# Shaping a minibinder against a PNKP phosphatase domain protein

The target is the polynucleotide kinase PNKP phosphatase domain-containing protein from an Actinomycetes bacterium.

Target sequence: MSVTGIDMSVTGIVVFDIDGVLADGEHREHFLASRPKDWTSFFAFLCDDEPIERGIECLRALMVTHDCVLLSGRPERTRIATLAWLAACGVGQLPVYLRPDRDYRPAPQFKAEVLAALGGPGAVGLVIDDDERVVAALMAAGYPVEHFTR

Starting minibinder sequence: MSEEELGEEERKRRRKTRDIGDAIEAADLLFKPENIEKVREILKRRNPKEVLKHARKIVERLLKHPKLREEAEEILKLVNELLKEVGEN

Here is the predicted structure of the unmutated complex.
Amino acid sequence: MSVTGIDMSVTGIVVFDIDGVLADGEHREHFLASRPKDWTSFFAFLCDDEPIERGIECLRALMVTHDCVLLSGRPERTRIATLAWLAACGVGQLPVYLRPDRDYRPAPQFKAEVLAALGGPGAVGLVIDDDERVVAALMAAGYPVEHFTR
Amino acid sequence: MSEEELGEEERKRRRKTRDIGDAIEAADLLFKPENIEKVREILKRRNPKEVLKHARKIVERLLKHPKLREEAEEILKLVNELLKEVGEN
Repeated sequence: MSVTGIDMSVTGIVVFDIDGVLADGEHREHFLASRPKDWTSFFAFLCDDEPIERGIECLRALMVTHDCVLLSGRPERTRIATLAWLAACGVGQLPVYLRPDRDYRPAPQFKAEVLAALGGPGAVGLVIDDDERVVAALMAAGYPVEHFTR
Repeated sequence: MSEEELGEEERKRRRKTRDIGDAIEAADLLFKPENIEKVREILKRRNPKEVLKHARKIVERLLKHPKLREEAEEILKLVNELLKEVGEN
């Protein structure tokens, strides 16, 4: 049984999303309402995200006994700012996989490719993600997936 | 919507936000020595002093990073050198 509602007995790599699982980016979403979308402003404030306490607690618990990595649709150019944010949350030591800057594929496709490179369903023991499209696609691909809700 | 339509206070805020966005890109580039010329290209755009101040804040947060602390210390020296170059009155 898990304090966070996630099965701590899983084996294999545990993969966490960042946005919507660890980081609350609601305060910057309005920048994407403009036309054209203001991506520069949207990413400028990612360091001001509030942590999602339940997600951070879950990650800290699993890190003690499992190999945890982070997998995010954030572009590579935000790597240092993302690492700075993670370090401020006390979880900066984990490997972080980000979207290549010119990779515009939908998140399910990009993330499935990374998970396959990590060893596929035989090596990845759990994926934690809040995006319904990602959850559905990865479950269909055979991964154990926890649909994160706050 | 144009900056002129947003009023002067909103134009200032949008310029500052763009400087922070440039700082995120610059901070990322600074961690690979081969990118120094790309950083200097960013610094030619608008407000190099403000871009560097924000990049410094980002890099300072990495002083808490268990694996990047020593690199962050070296990059902060570089950022401070660049600030002296662009901030000479």

All structures and changes in binding described here are computed predictions, and none has been confirmed by measurement.

## Helix 2 and the target's I80

The first mutant is M1Y/F31W, and its predicted affinity worsens relative to the starting design, our incumbent. Binder position 1 makes no lasting target contact as either residue. In helix 2, W31 rests on the target's I80 as F31 does, but the binder's L62 loses its own contact with I80. The larger ring may disturb packing around this shared partner.

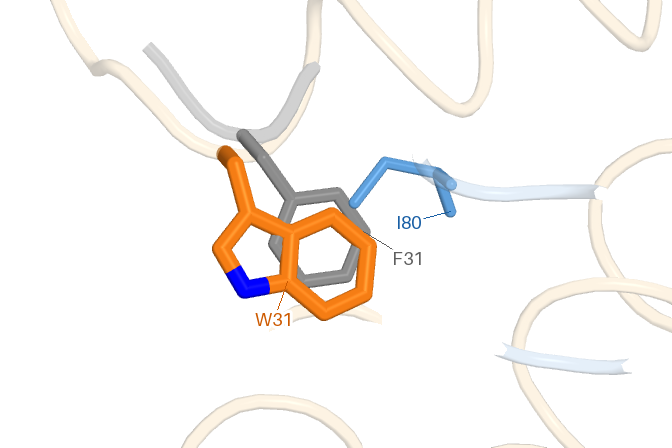
F31W beside target I80, with the old side chain in gray, the new one in orange and the target in blue. Each close-up shows one of several predicted models, with close polar atoms joined by dashes; the text follows the consensus of the predictions, so the two can differ.

With I24Y/D28L, binding is expected to decrease sharply. In helix 2, I24 sits against the target's A44, T78 and A81; tyrosine adds a hydrogen bond to the A44 backbone but gives up T78. L28 keeps the aspartate's contact with target I80 and drops R77, while binder I58 leaves target A81. Among other shifts, binder E10 approaches the like-charged target D38. The new hydrogen bond apparently cannot pay for all this.

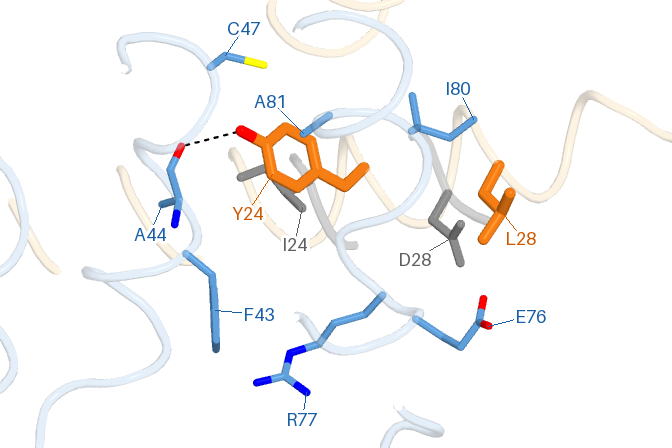
I24Y/D28L with target residues including A44, R77, I80 and A81.

## Helix 4 and the residues that follow it

The predicted effect of R61L/L62S is unfavorable for binding. Leucine 61 still meets the target's A84 but cannot make arginine's hydrogen bond to the target's C47 backbone. L62 covers target I80, L83 and A84, whereas the small, polar serine only grazes A84. Binder H65 and L68 pick up contact with L83, seemingly too little to compensate.

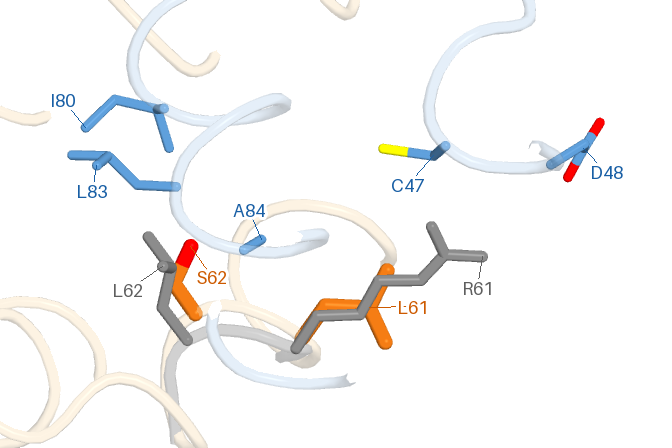
R61L/L62S with target C47, D48, I80, L83 and A84.

For L62R/P66S, modelled affinity falls far below the incumbent's. The mutant cannot be placed reliably on the target, so only the old contacts can guide us. Arginine brings a charge to the nonpolar patch under L62, and serine removes the loop proline that leans on target Q93. Either could be costly.

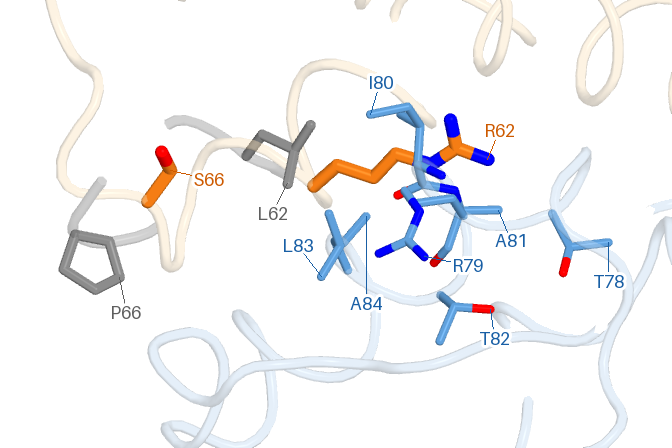
L62R/P66S laid onto the incumbent's pose, with target residues T78 through A84.

Next is I58S/L68F, and predicted affinity worsens greatly, leaving no dependable model of the complex. The incumbent's I58 lies against target I80 and A81, while L68 in helix 5 only brushes target L83. Losing the hydrophobic contact at 58 is a plausible cause, although the bulkier F68 may contribute.

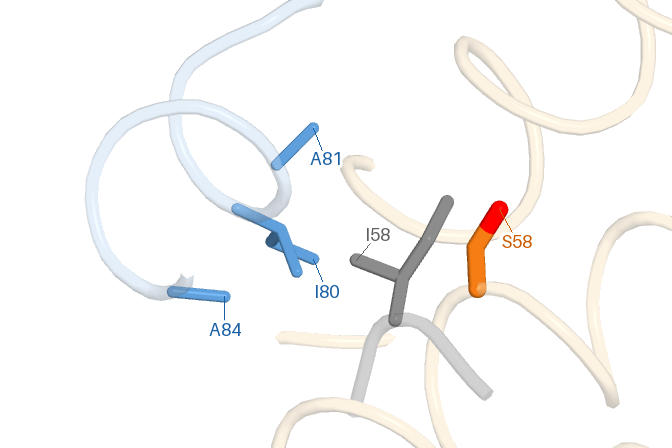
I58S with target I80, A81 and A84.

## Both helices, from the target's I80 to F45

With D28A/L62F, binding is expected to drop steeply, and the bound arrangement becomes uncertain. Alanine shortens a side chain that reaches target R77 and I80. Phenylalanine keeps position 62 nonpolar, but its rigid ring may not fit where leucine meets target I80, L83 and A84.

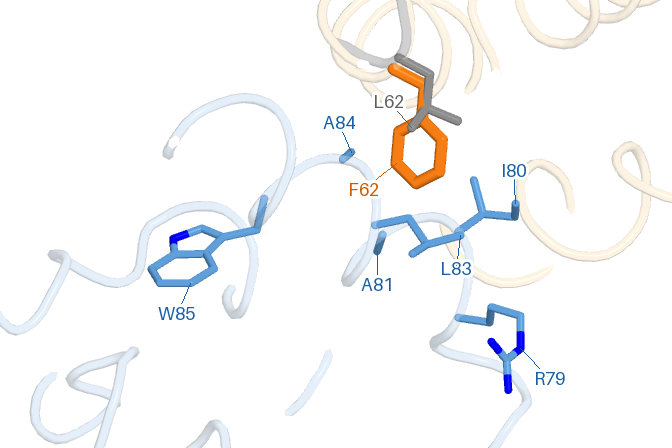
L62F laid onto the incumbent's pose, near target I80, L83, A84 and W85.

The computed effect of T17Y/F31I is strongly unfavorable. Both sites lie in helix 2, where T17 touches target S41 and F45 and F31 touches target I80. No trustworthy pose emerges, so we cannot tell whether added bulk at 17 or the loss of the ring at 31 matters more.

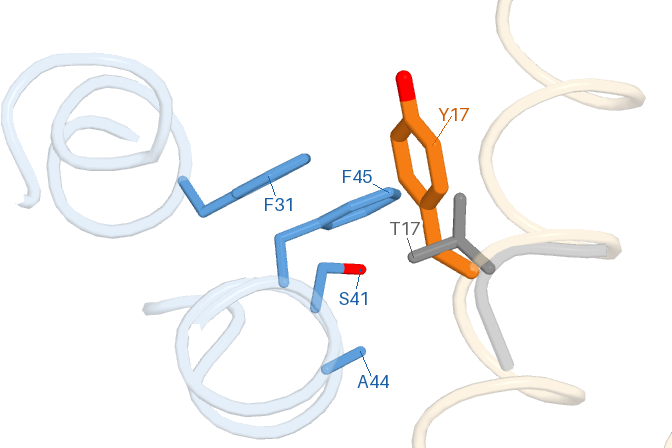
T17Y with the target's F31, S41, A44 and F45.

For T17Y/R61E, predicted affinity falls a long way, again without a reliable pose. Glutamate cannot donate the hydrogen bond that R61 gives to the target's C47 backbone. T17Y also appears in the previous mutant, which casts suspicion on a large ring beside target S41 and F45, but it is never tested alone.

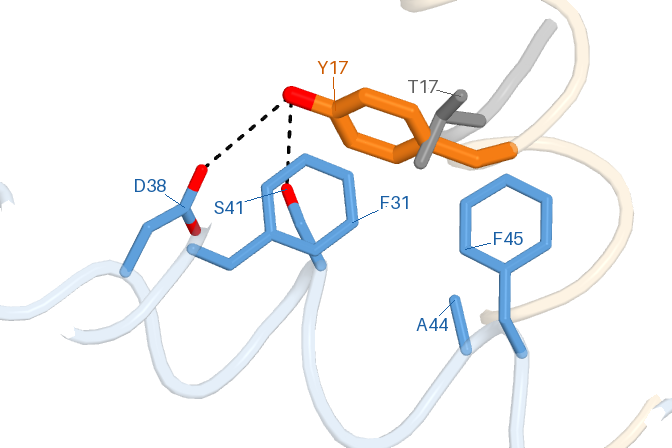
T17Y with the target's F31, D38, S41, A44 and F45.

Next comes T17P/E73K, and predicted affinity improves, making this mutant the incumbent. P17 keeps threonine's contacts with target S41 and F45, and position 73 in helix 5 has no stable contact before or after. The gains appear elsewhere: binder R15 now lies against target F45 and forms a salt bridge with D48, and binder I58 reaches target C47. Proline restricts the backbone and, early in helix 2, may help position the preceding loop. The replacements are not tested separately, and both are carried forward.

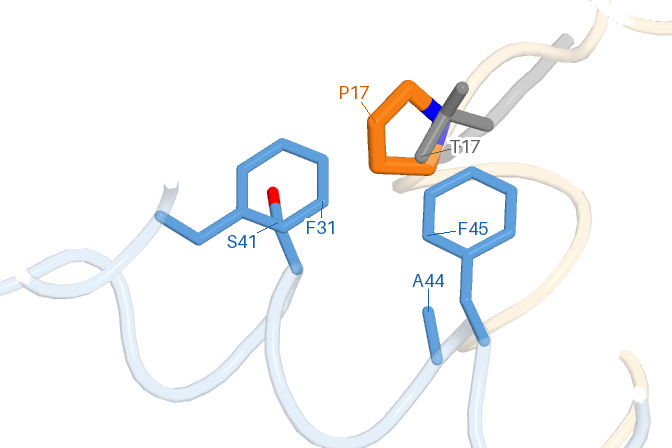
T17P with the target's F31, S41, A44 and F45.

## The middle of helix 2 and the binder's loops

With D28Q/K67E, binding is expected to decrease greatly relative to the new incumbent. Q28 retains target R77 and I80, adds R79, and hydrogen bonds to the backbones of E76 and I80. However, binder I24, I58 and H65 lose target T78, A81 and A87 respectively, and loop position 67 loses its faint touch on target Q93. The longer glutamine may gain its bonds at the expense of the wider fit.

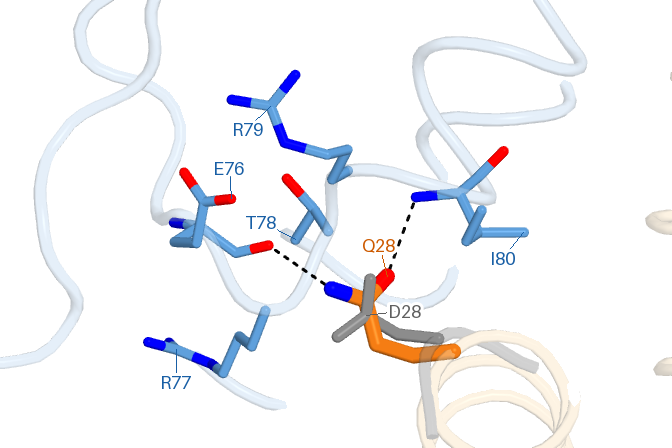
D28Q with target residues E76 through I80.

The predicted effect of I24L/P66Q is highly unfavorable. Leucine keeps target A44 and A81 but trades T78 for L46. Glutamine only skims target Q93, on which proline rests, and binder I58 loses target C47. Leucine and isoleucine are the same size but branch differently, so shape may matter at 24, though the loop replacement could also explain the loss.

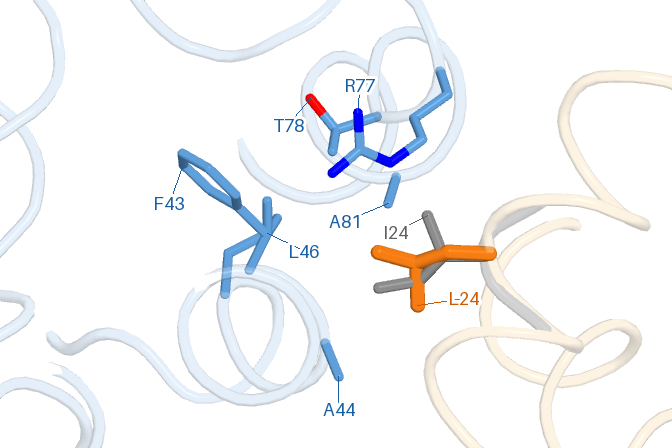
I24L with target residues including A44, L46, T78 and A81.

For R15E/K67E, computed affinity falls sharply. Reversing the charge at loop position 15 removes both the salt bridge to target D48 and the contact with F45, as one would expect of an acid near another acid. Position 67 remains at the fringe of target Q93. Binder A27 gains target I80, while I58 loses target C47. R15E is the likelier cause, but K67E is shared with another large predicted loss and cannot be cleared.

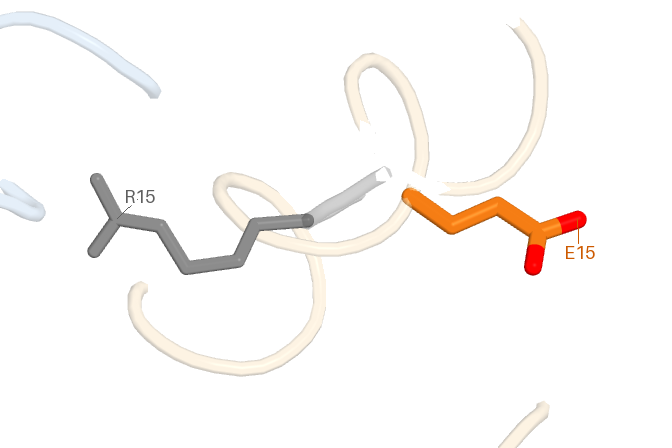
R15E with the old binder laid onto the new pose and no target residue near enough to draw.

## Around the target's C47, I80 and A81

The next mutant is A27I/I58D, and predicted affinity worsens severely, with no credible placement on the target. A27 hardly reaches target I80, whereas I58 sits among target C47, I80 and A81. Burying aspartate there would mean stripping water from a charge, a probable penalty, and the larger I27 may add crowding.

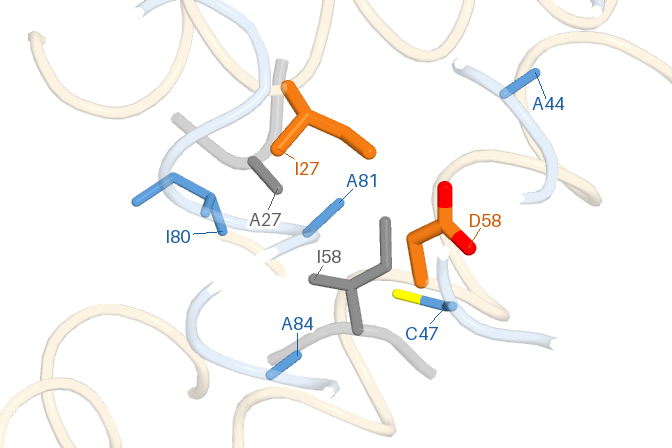
A27I/I58D with target A44, C47, I80, A81 and A84.

With E25P/R61E, binding is expected to weaken greatly, and the pose is unresolved. E25 has only a glancing contact with target R77, but it lies well inside helix 2, where proline would interrupt backbone hydrogen bonding. Position 17, near the start of that helix, should tolerate proline more easily. R61E also removes the hydrogen bond donor for target C47.

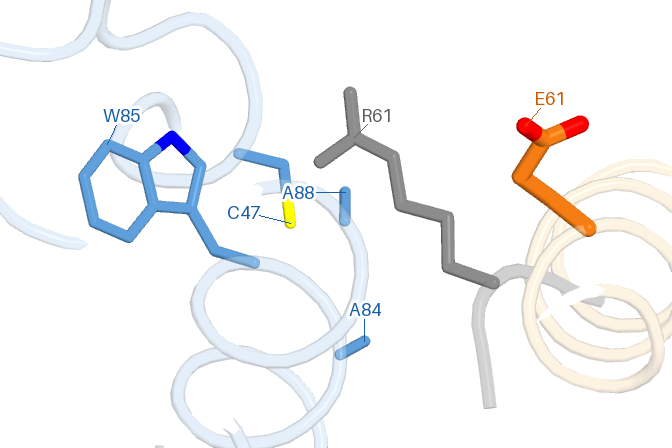
R61E laid onto the incumbent's pose, with target C47, A84, W85 and A88.

The modelled effect of F31L/I58R is strongly unfavorable, and no convincing complex results. Both original side chains touch target I80. Serine, aspartate and arginine at 58 have now each accompanied a large loss, suggesting a need for a nonpolar side chain, although each comes with a second replacement.

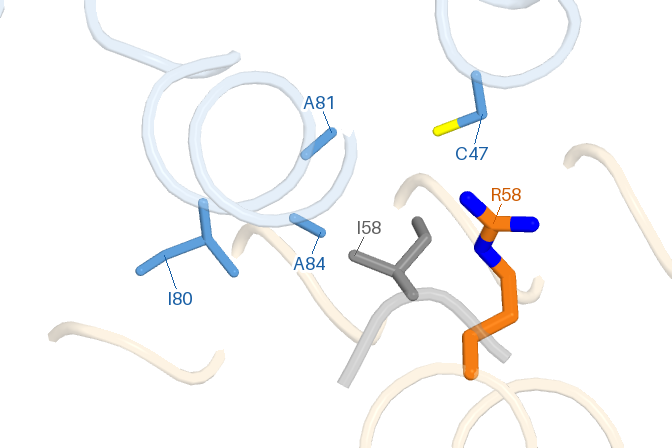
I58R laid onto the incumbent's pose, with target C47, I80, A81 and A84.

## On and off the contact face

For R18Q/N35G, predicted affinity rises, and this mutant becomes the incumbent, with both replacements carried forward. Neither position 18 in helix 2 nor position 35 in helix 3 holds a steady contact with the target, before or after. The contacts do not explain the gain.

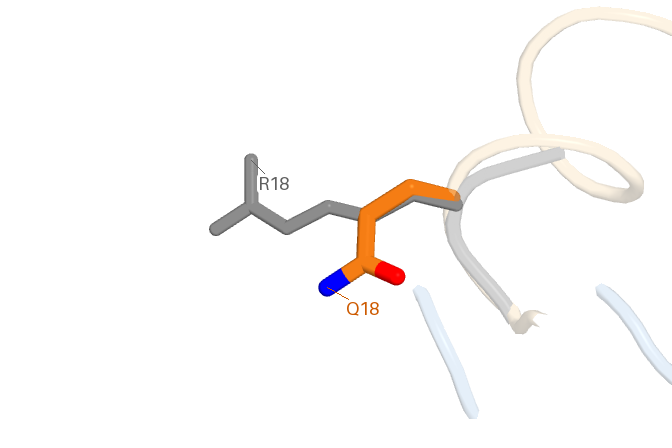
R18Q, with no target residue near enough to draw.

Next is D28E/R61Y, and predicted affinity worsens greatly. E28 keeps target R77 and I80 and adds a hydrogen bond to the I80 backbone. Y61 rests on target A84 and A88 but lacks arginine's bond to C47. Binder I24 also loses target T78, and I58 loses target C47 and A81. As with glutamine, a longer residue at 28 accompanies poorer packing elsewhere.

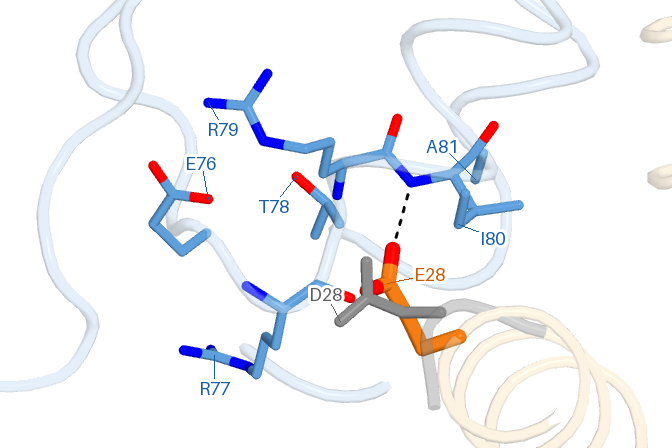
D28E with target residues E76 through A81.

With I24Q/F31Q, binding is expected to decrease. Q24 hydrogen bonds to the backbones of target F43 and A44 but retains only A81 as a packing partner, while Q31 stays on target I80. Binder D28 leaves I80 and nears the like-charged target E76, and both I58's contact and R61's hydrogen bond with target C47 disappear. New packing of binder E25 on target R77 and of R61 on C47 seems not to make up the difference.

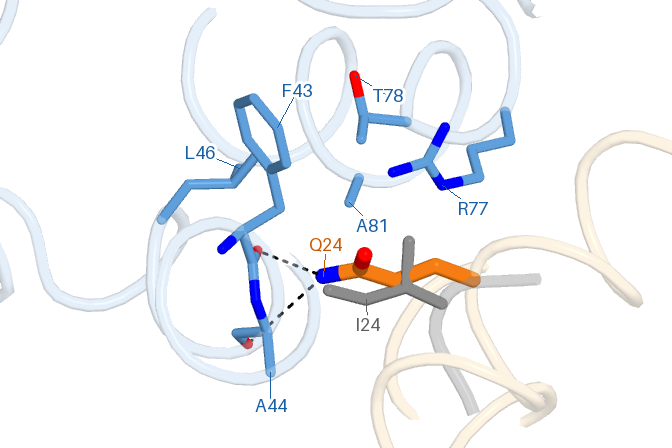
I24Q with target residues including F43, A44, T78 and A81.

The predicted effect of R15Y/I24W is very unfavorable, and the binder finds no well-defined position. Tyrosine cannot replace R15's salt bridge with target D48, and tryptophan is probably too large for the space I24 fills between target A44, T78 and A81.

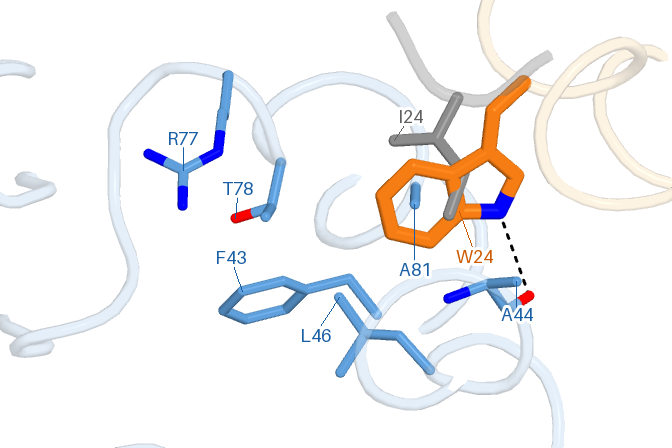
I24W with target residues including A44, L46, T78 and A81.

## What the target wants from a binder

The best design overall carries T17P/R18Q/N35G/E73K. It is predicted to bind far better than the starting design, and its interface is modelled with confidence.

Final sequence: MSEEELGEEERKRRRKPQDIGDAIEAADLLFKPEGIEKVREILKRRNPKEVLKHARKIVERLLKHPKLREEAKEILKLVNELLKEVGEN

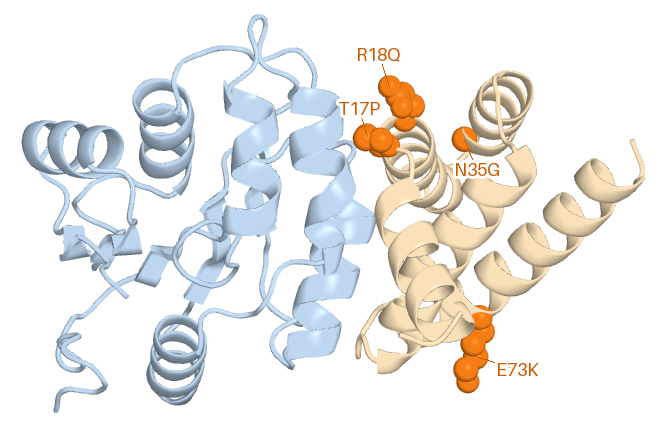
The final complex, with the target in pale blue, the binder in pale orange and side chains that differ from the start as orange spheres.

The predictions favor closely fitted nonpolar side chains over the target's A44, F45, I80, A81, L83 and A84. The binder supplies I20, I24, I58 and L62, together with the ring of F31. Around them, the favored design has R15 pairing with target D48, P17 against target S41 and F45, and a short D28 beside target R77. R61 and H65 hydrogen bond to the target backbone at C47 and G92, and P66 rests on target Q93. Because replacements come in pairs, and I20 and H65 are never varied, these individual preferences are inferences.

The predictions disfavor polar or charged residues at 58 and 62, aromatic bulk at 17, 24 or 62, longer side chains at 28, proline in the middle of helix 2, and the loss of arginine at 15 or 61. Above all, they favor preserving the existing packing over adding hydrogen bonds that come with a poorer fit.